# Mutating a minibinder against an ASCH domain-containing protein

The target is an ASCH domain-containing protein from Actinomycetes, possibly one domain of a longer chain.

Target sequence: MTSRPTEPAVRAHEMGIYKRYFDLIATGRKTTEIRVNDSSRRKIRKGSLIRFRCQGDSVLTRVTRVARYTGFEEMFDHEQVSSVNPTATREEQLANIRQIYPPEREALGVVAIGIERRAFVMSGPPVRP

Starting binder, 63 residues: MNVDKMNDEQLFYLLQPYSDEFKEIAKKKGLEFSFDPDEFQSSKEMREKYRKQFKKFMELLNQ

In silico complex, binder last:
């Protein structure tokens, strides 16, 4: 079963991402991205394109679903823990998130973004020495 | 927030979305702050550089 080889000219939202999560998205193991719902994230809707960038590589994805919650605990009550990170438990993921986002940032709201991988793009320029 | 308890991945996600905020705070105190996500991930040496830079930055903010 082959995906359609279409790369639209439409501008994608750009996101930097840490290598191990990039690999999980690129291999289809991570299908949900989570973020604090800041002004940039409020622009993302079903059908949007998101390009995840890491070290000159990118994975183009299409947003299949957007769900907003009051906090990360409520989010994990409704989202599949394994779709966010199949290598960590709910408790491990929440502990990690709490190290990154203090309560005042979480109070902005959180967003779960369902994503479908569309294409992987290698960097064109030479790699670093 | 305790930088010594954060691993490199956690630090990445703290610094990336707020780098412009940190730049503005730095300007007001006569400091510089910058963050390049690809540079951060390029080597252990770069990650240690950013960690030390951020720790110093936080110390100066708390004066």
């Amino acid at each position: 079963m082959t995906s359609r080889p279409t790369e639209p000219a439409v501008r994608a939202h750009e996101m930097g991402i840490y290598k191990r999560y990039f690999d999980l998205i690129a291999t289809g193991r991570k299908t949900t991205e989570i973020r604090v719902n800041d002004s940039s994230r409020r622009k993302i809707r079903k059908g949007s394109l998101i390009r995840f960038r890491c070290q000159g590589d990118s994975v183009l994805t299409r947003v299949t679903r957007v769900a907003r919650y009051t906090g990360f605990e409520e989010m994990f009550d409704h989202e599949q823990v394994s779709s966010v990170n199949p290598t960590a438990t709910r408790e491990e993921q929440l502990a990690n998130i709490r190290q990154i986002y203090p309560p005042e940032r979480e109070a902005l709201g959180v967003v779960a973004i369902g994503i479908e991988r569309r294409a992987f793009v290698m960097s064109g320029p030479p790699v670093r020495p | 927030m305790n930088v010594d308890k954060m691993n490199d991945e956690q630090l990445f996600y703290l610094l990336q979305p707020y780098s412009d905020e940190f730049k503005e705070i730095a300007k007001k105190k006569g400091l510089e702050f910058s963050f390049d996500p690809d540079e951060f991930q390029s080597s252990k040496e770069m990650r240690e550089k950013y960690r030390k830079q951020f720790k110093k930055f936080m110390e100066l903010l708390n004066q």

The site on the target spans strands (Gly16, Arg35, Arg53), helices (Arg20, Ser40, Ile100, Arg105) and loops (Tyr18, Gln55, Tyr101). Every structure and outcome here is computed, not measured.

Each trial mutates the incumbent, the best design so far. The first incumbent is the starting binder, which cannot be placed reliably on the target.

## Trial 1: Asp38Thr

Asp38Thr is predicted to bind about as tightly as the incumbent. It replaces a carboxylate in the binder's second helix with a small, neutral side chain, but the binder's placement remains uncertain. Asp38 stays.

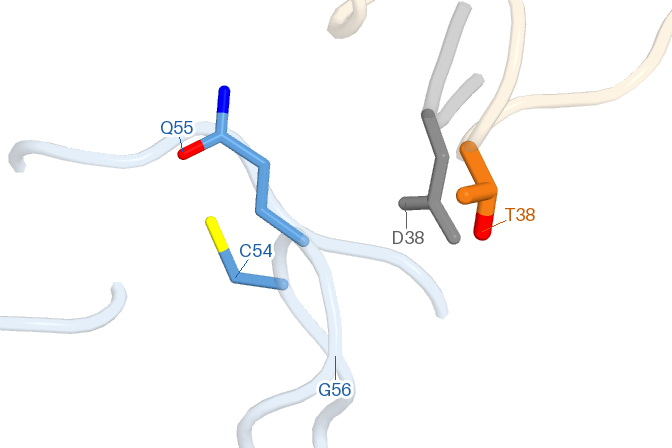
Asp38Thr near target Cys54, Gln55 and Gly56, with the old side chain gray, the new one orange and target residues blue. Only one of the repeated predictions is pictured each time, with dashes for its possible hydrogen bonds; the description keeps to bonds found in a majority of the models.

## Trial 2: Ser42Asn

When Ser42Asn is modeled, the stability of the complex is essentially unaffected. The longer amide, also in the second helix, makes a hydrogen bond to target Gln55, but this brings no clear advantage. Ser42 stays.

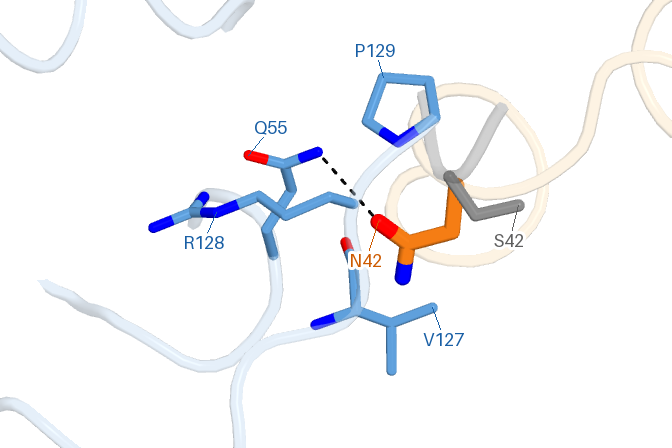
Ser42Asn with target Gln55, Val127, Arg128 and Pro129.

## Trial 3: Leu14Gly

With Leu14Gly introduced, predicted affinity rises. The binder now has a defined pose, in which Gly14 of its first helix just grazes target Ile100. Since glycine adds almost no contact, removing leucine's bulk may be what lets the helix settle. This variant becomes the incumbent.

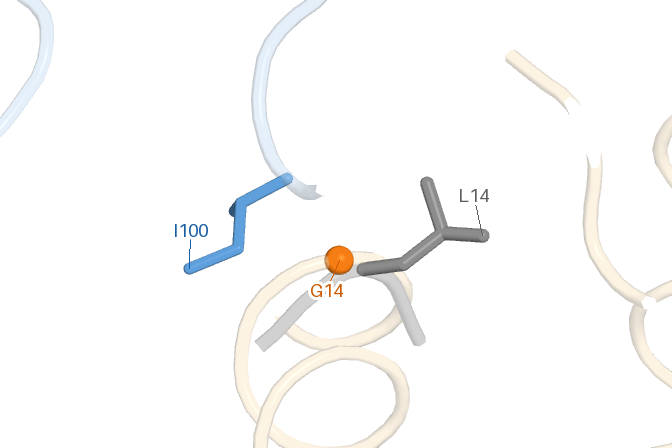
Leu14Gly beside target Ile100.

## Trial 4: Glu9Leu, Gln16Asn and Phe22Tyr

With Glu9Leu, Gln16Asn and Phe22Tyr installed, the design is expected to prove a far inferior binder. All three lie in the first helix. In the incumbent, Glu9 rests against target Tyr18 and Tyr21, hydrogen-bonds to Tyr21 and forms a salt bridge with Arg20. Binder Gln16 brushes target Gly16 and Arg35, while Phe22 lies against target Asp38, Arg105 and Leu108.

The variant has no dependable pose. Losing the salt bridge is a plausible cause, but this trial cannot separate the mutations. None is kept.

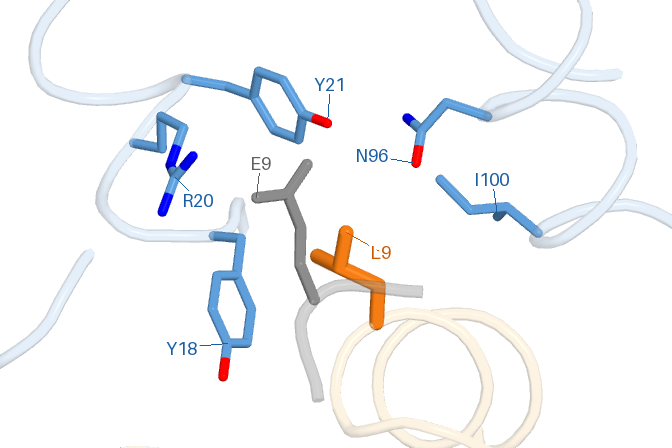
Glu9Leu with target Tyr18, Arg20, Tyr21, Asn96 and Ile100.

## Trial 5: Met6Lys, Glu9Gln and Tyr18Asn

Met6Lys, Glu9Gln and Tyr18Asn together are predicted to bind far more loosely than the incumbent. Lysine puts a charge on a loop residue that skims target Gln99 and Ile100. Glutamine keeps the shape of Glu9 without the charge that pairs with target Arg20, and asparagine is much shorter than binder Tyr18, which hydrogen-bonds to target Arg105. The pose again becomes uncertain, with no single mutation to blame, and all are discarded.

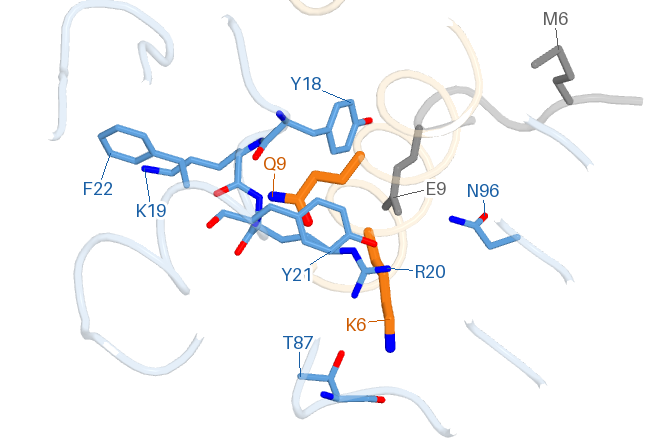
Glu9Gln and Met6Lys laid onto the earlier design's pose, with target residues including Tyr18, Arg20 and Tyr21.

## Trial 6: Gln41Leu

When Gln41Leu is modeled, the complex is greatly stabilized. In the binder's second helix, Gln41 hydrogen-bonds to the backbone of target Ile17 and Lys19 and lies against Tyr18 and Gln55. Leucine gives up those bonds, keeps the packing and uses its own backbone to bond to Gln55. A nonpolar side chain probably suits the aromatic ring of target Tyr18, and it costs less to remove from water than an amide.

The first helix adjusts too. Binder Tyr13 and Gln16 engage target Arg35 and Pro17 meets Val36, although Glu21 loses its salt bridge to Arg41. The new incumbent carries Gly14 and Leu41.

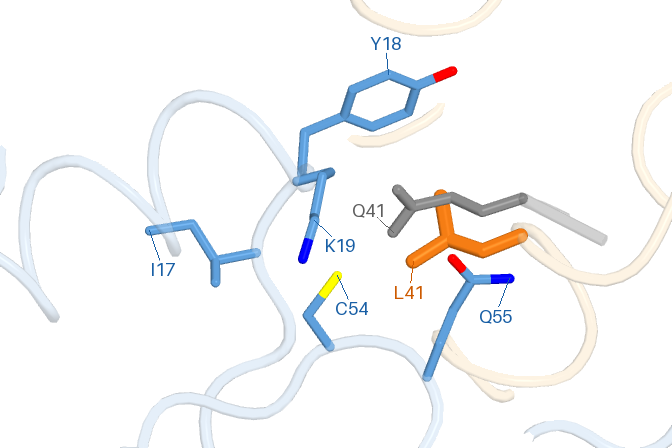
Gln41Leu with target Ile17, Tyr18, Lys19, Cys54 and Gln55.

## Trial 7: Leu60Glu

With Leu60Glu introduced, predicted affinity falls. Neither residue makes lasting contact with the target from this position in the third helix, so the contacts offer no explanation. The charge may disturb the binder's own packing. Leu60 stays.

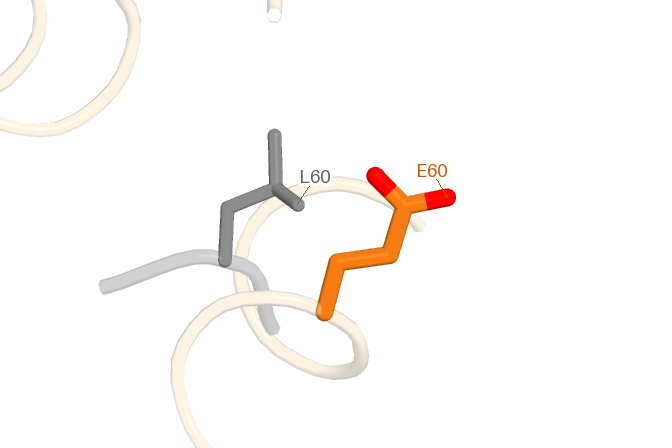
Leu60Glu, with no target residue close enough to draw.

## Trial 8: Gly14Leu

With Gly14Leu installed, the design is expected to prove a much poorer binder. Restoring leucine where glycine skims target Ile100 leaves the pose unresolved, even with Leu41 present. As in trial 3, the helix in its current form seems unable to accommodate that bulk. Gly14 stays.

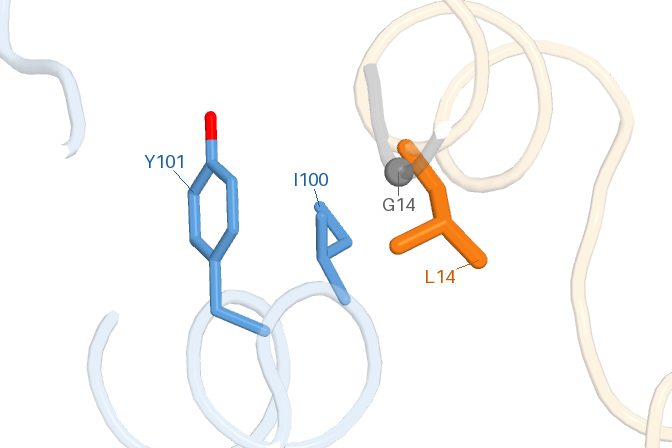
Gly14Leu beside target Ile100 and Tyr101.

## Trial 9: Glu21Gln

Glu21Gln is predicted to bind far more loosely than the incumbent. Glu21, in the first helix, forms a salt bridge with target Arg105, whereas glutamine offers only a hydrogen bond. The side chains are nearly the same size, so the negative charge appears to be what matters. Glu21 stays.

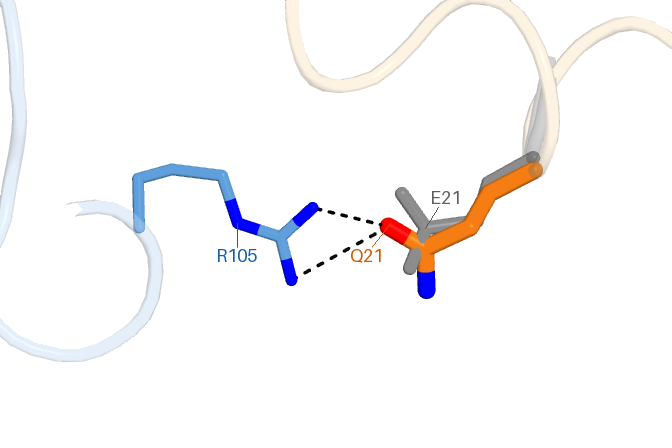
Glu21Gln facing target Arg105.

## Trial 10: Leu15Met

When Leu15Met is modeled, the complex is strongly destabilized. Neither side chain keeps in touch with the target, yet the interface shifts. Binder Met6 leaves target Ile100, and binder Pro17 and Tyr18 lose hydrogen bonds to Arg105 and Glu104, while Phe22 gains contact with Arg105 and Leu108. Leu15 may help position the first helix from within the binder, and it is retained.

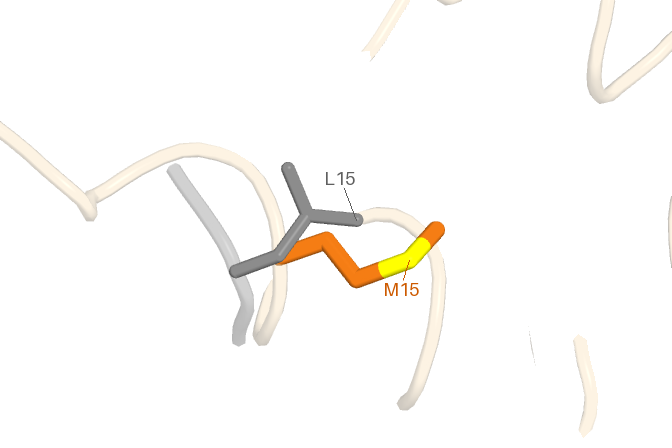
Leu15Met, with no target residue near enough to show.

## Trial 11: Asn7Asp, Gly14Gln and Leu41Tyr

With Asn7Asp, Gly14Gln and Leu41Tyr introduced, predicted affinity falls sharply. Loop position 7 stays clear of the target. Gln14 lies against target Ile100 and bonds to its backbone, while Tyr41 keeps the packing with Tyr18 and Gln55, reaches Cys54 and bonds to the Lys19 backbone.

Against these gains, binder Met6, Gln10 and Gln16 lose their holds on target Ile100, Asn96 and Arg35, respectively. The larger side chains may win local contacts by displacing the first helix, though their separate effects are unknown. None is kept.

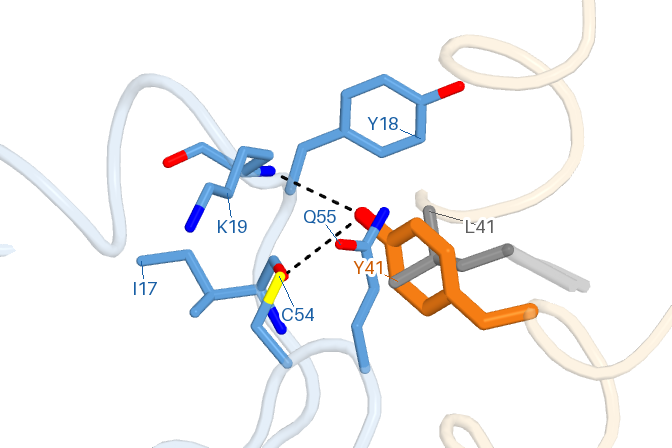
Leu41Tyr with target Ile17, Tyr18, Lys19, Cys54 and Gln55.

## Trial 12: Pro17Gly

With Pro17Gly installed, the design is expected to prove a far weaker binder. The proline ring, in the first helix, fits against target Val36, Tyr101 and Arg105. Glycine keeps only the backbone hydrogen bond to Arg105.

Binder Gln16 and Asp20 gain bonds to target Gly16 and Ser40, but Tyr13 and Gln16 release Arg35, and binder Tyr18 releases Glu104. With glycine already at position 14, this stretch may be left too flexible and too poorly packed. Pro17 stays.

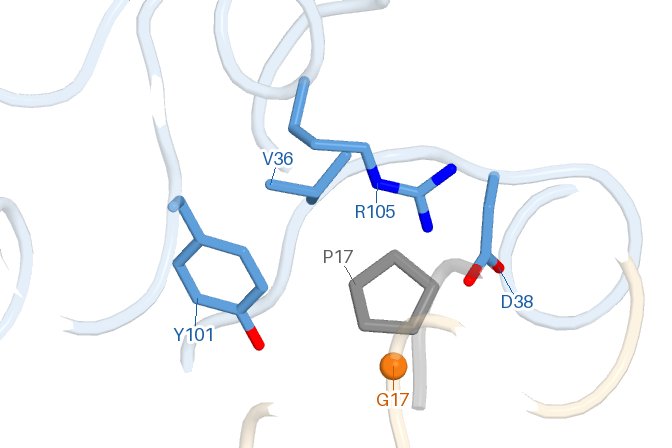
Pro17Gly with target Val36, Asp38, Tyr101 and Arg105.

## Trial 13: Glu9Leu

Glu9Leu alone is predicted to bind far more loosely than the incumbent, and the binder can no longer be placed reliably. Leucine can supply neither the salt bridge to target Arg20 nor the hydrogen bond to Tyr21. A change here is therefore damaging by itself, which may account for much of trials 4 and 5. Glu9 stays.

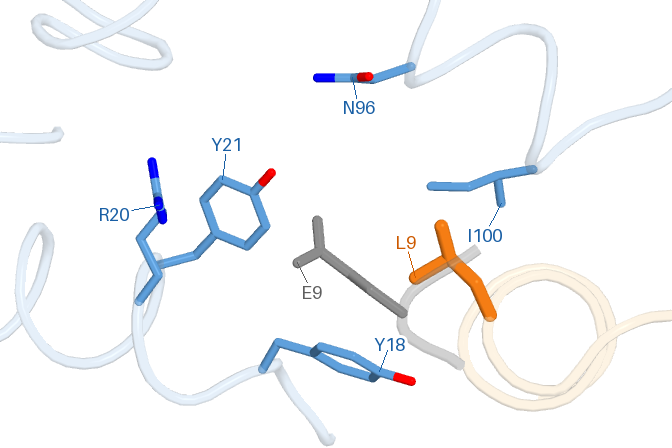
Glu9Leu with target Tyr18, Arg20, Tyr21, Asn96 and Ile100.

## Trial 14: Asp38Ala

When Asp38Ala is modeled, the complex is destabilized. Binder Asp38 forms a salt bridge with target Arg53, lies against Gln55 and bonds to its backbone. Alanine, short and uncharged, does none of this. Threonine probably made no difference in trial 1 because that binder had no settled interface to lose. Asp38 stays.

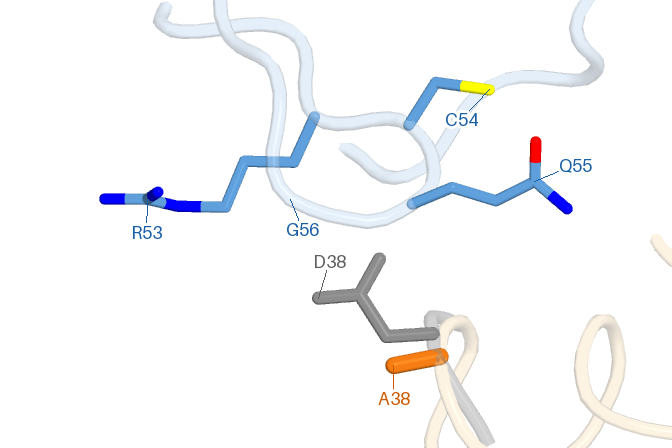
Asp38Ala with target Arg53, Cys54, Gln55 and Gly56.

## Trial 15: Gln16Asn

With Gln16Asn introduced, predicted affinity drops steeply. The amide, now one methylene shorter, bonds to target Asp38 instead of Arg35. Binder Pro17 loses its packing with target Val36 and its backbone bond to Arg105, and Met6 leaves Ile100. Glutamine's reach appears to help keep the helix aligned, so Gln16 stays.

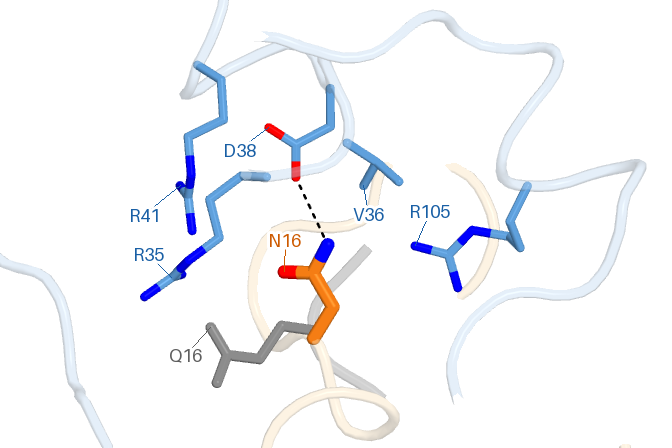
Gln16Asn with target Arg35, Val36, Asp38, Arg41 and Arg105.

## Trial 16: Gly14Leu, Pro17Gly and Gln53Met

With Gly14Leu, Pro17Gly and Gln53Met installed, the design is expected to prove a superior binder. Leu14 now nestles against target Tyr101 and Pro102, and Gly17 keeps the backbone bond to Arg105. Position 53, in the third helix, has no lasting target contact before or after.

Binder Glu9 gains a backbone bond to target Tyr18 and contact with Ile100, while Gln10 bonds to the Gln99 backbone. In exchange, Glu9 loses its bond to target Tyr21, and binder Met1 and Met6 leave Pro102 and Ile100.

Gly14Leu and Pro17Gly each fared badly alone. The positions are about one helical turn apart, so removing the proline may let the helix seat leucine, which in turn replaces lost packing at Tyr101. A contribution from Met53 cannot be excluded. All three join Leu41 in the new incumbent.

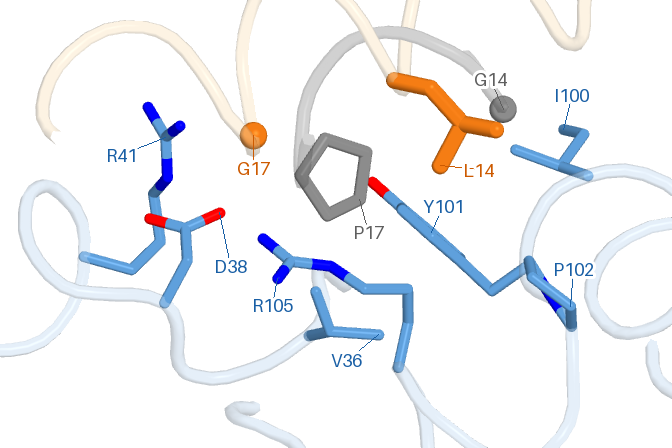
Pro17Gly and Gly14Leu with target residues including Ile100, Tyr101, Pro102 and Arg105.

## Trial 17: Tyr13Arg, Leu14Tyr and Asp20Arg

Tyr13Arg, Leu14Tyr and Asp20Arg together are predicted to bind far more loosely than the incumbent. Binder Tyr13 lies against target Arg35, Ile100 and Tyr101 and bonds to the Tyr18 backbone. Asp20 hydrogen-bonds to target Ser39 and Ser40 and pairs with Lys43.

The variant has no reliable pose. The new arginines could be repelled by Arg35 and Lys43, and Tyr14 could crowd Tyr101 and Pro102, but none is tested alone. All are discarded.

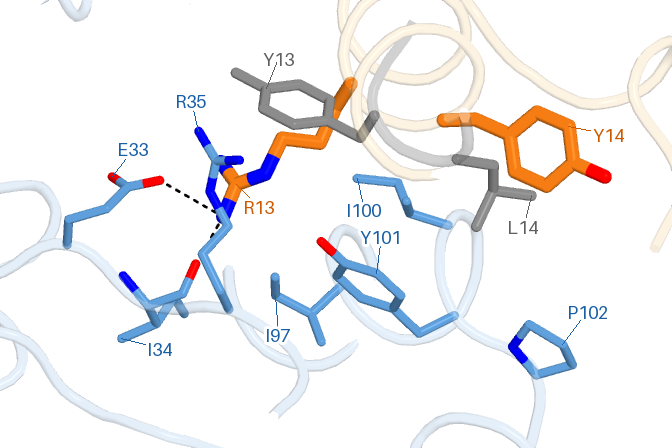
Tyr13Arg and Leu14Tyr with target residues including Arg35, Ile100, Tyr101 and Pro102.

## Trial 18: Phe12Asn

When Phe12Asn is modeled, the complex is greatly destabilized. Phe12, in the first helix, covers target Gly16, Ile17 and Tyr18, whereas asparagine reaches only Tyr18. Binder Glu9, Leu14 and Asp20 also lose packing with target Ile100, Pro102 and Ser39, respectively. The broad ring seems to steady the whole helix, and Phe12 stays.

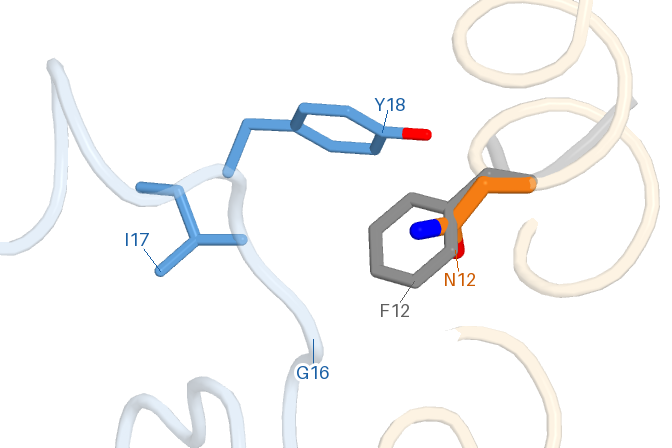
Phe12Asn with target Gly16, Ile17 and Tyr18.

## Trial 19: Glu9Pro, Phe12Tyr and Leu14Val

With Glu9Pro, Phe12Tyr and Leu14Val introduced, predicted affinity falls sharply. Pro9 still touches target Tyr18 but loses the backbone bond to it and the salt bridge to Arg20. Tyr12 preserves the ring's packing and adds a bond to the target Ile17 backbone. The shorter Val14 meets Ile100 instead of Tyr101 and Pro102.

Binder Gln10 trades bonds to the target backbone at Gln99 and Ile100 for one to Asn96, and Tyr13 leaves Arg35. Losing Glu9 is a likely cause, given trial 13, but the effects are not separated. None is kept.

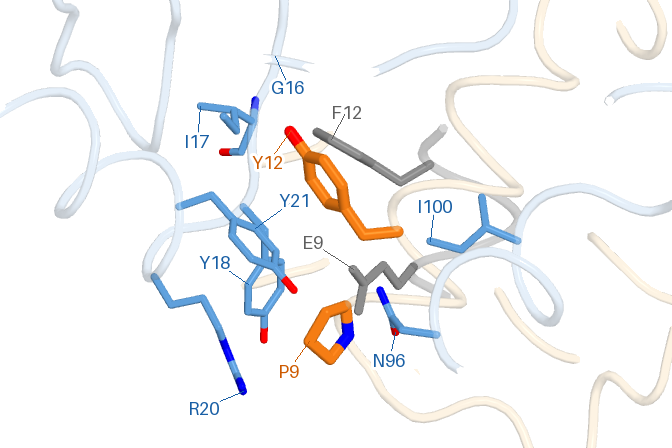
Phe12Tyr and Glu9Pro with target residues including Gly16, Ile17, Tyr18 and Arg20.

## What the target wants from a binder

The best design comes from trial 16. It differs from the start by Pro17Gly, Gln41Leu and Gln53Met, has a confidently modeled interface and is predicted to bind far better.

Final binder: MNVDKMNDEQLFYLLQGYSDEFKEIAKKKGLEFSFDPDEFLSSKEMREKYRKMFKKFMELLNQ

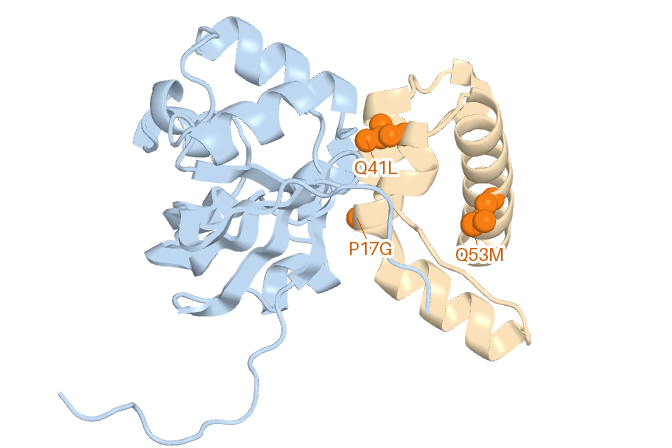
The final complex, with the target pale blue, the binder pale orange and side chains that differ from the start as orange spheres.

The predictions favor acidic side chains facing the target's basic ones: binder Glu9 at Arg20, Glu21 at Arg105 and Asp38 at Arg53. Binder Asp20 and Asp36 also pair with target Lys43 and Arg53, although neither is tested alone.

Between these charges, the first helix carries most of the interface. The favored arrangement has an aromatic ring at binder position 12 over target Gly16 to Tyr18, Tyr13 against Arg35, Ile100 and Tyr101, and a glutamine at 16 long enough to reach Arg35. From the second helix, nonpolar Leu41 is preferred to glutamine beside target Tyr18 and Gln55.

Binder positions 14 and 17 are best chosen together. Gly14 with Pro17 is workable, and Leu14 with Gly17 does better in a design that also carries Met53. Leucine with proline, or glycine at both, fares poorly.

The predictions argue against neutralizing the paired acids, shrinking Phe12 or Gln16, and assuming that residues away from the target, such as binder Leu15 and Leu60, are free to change.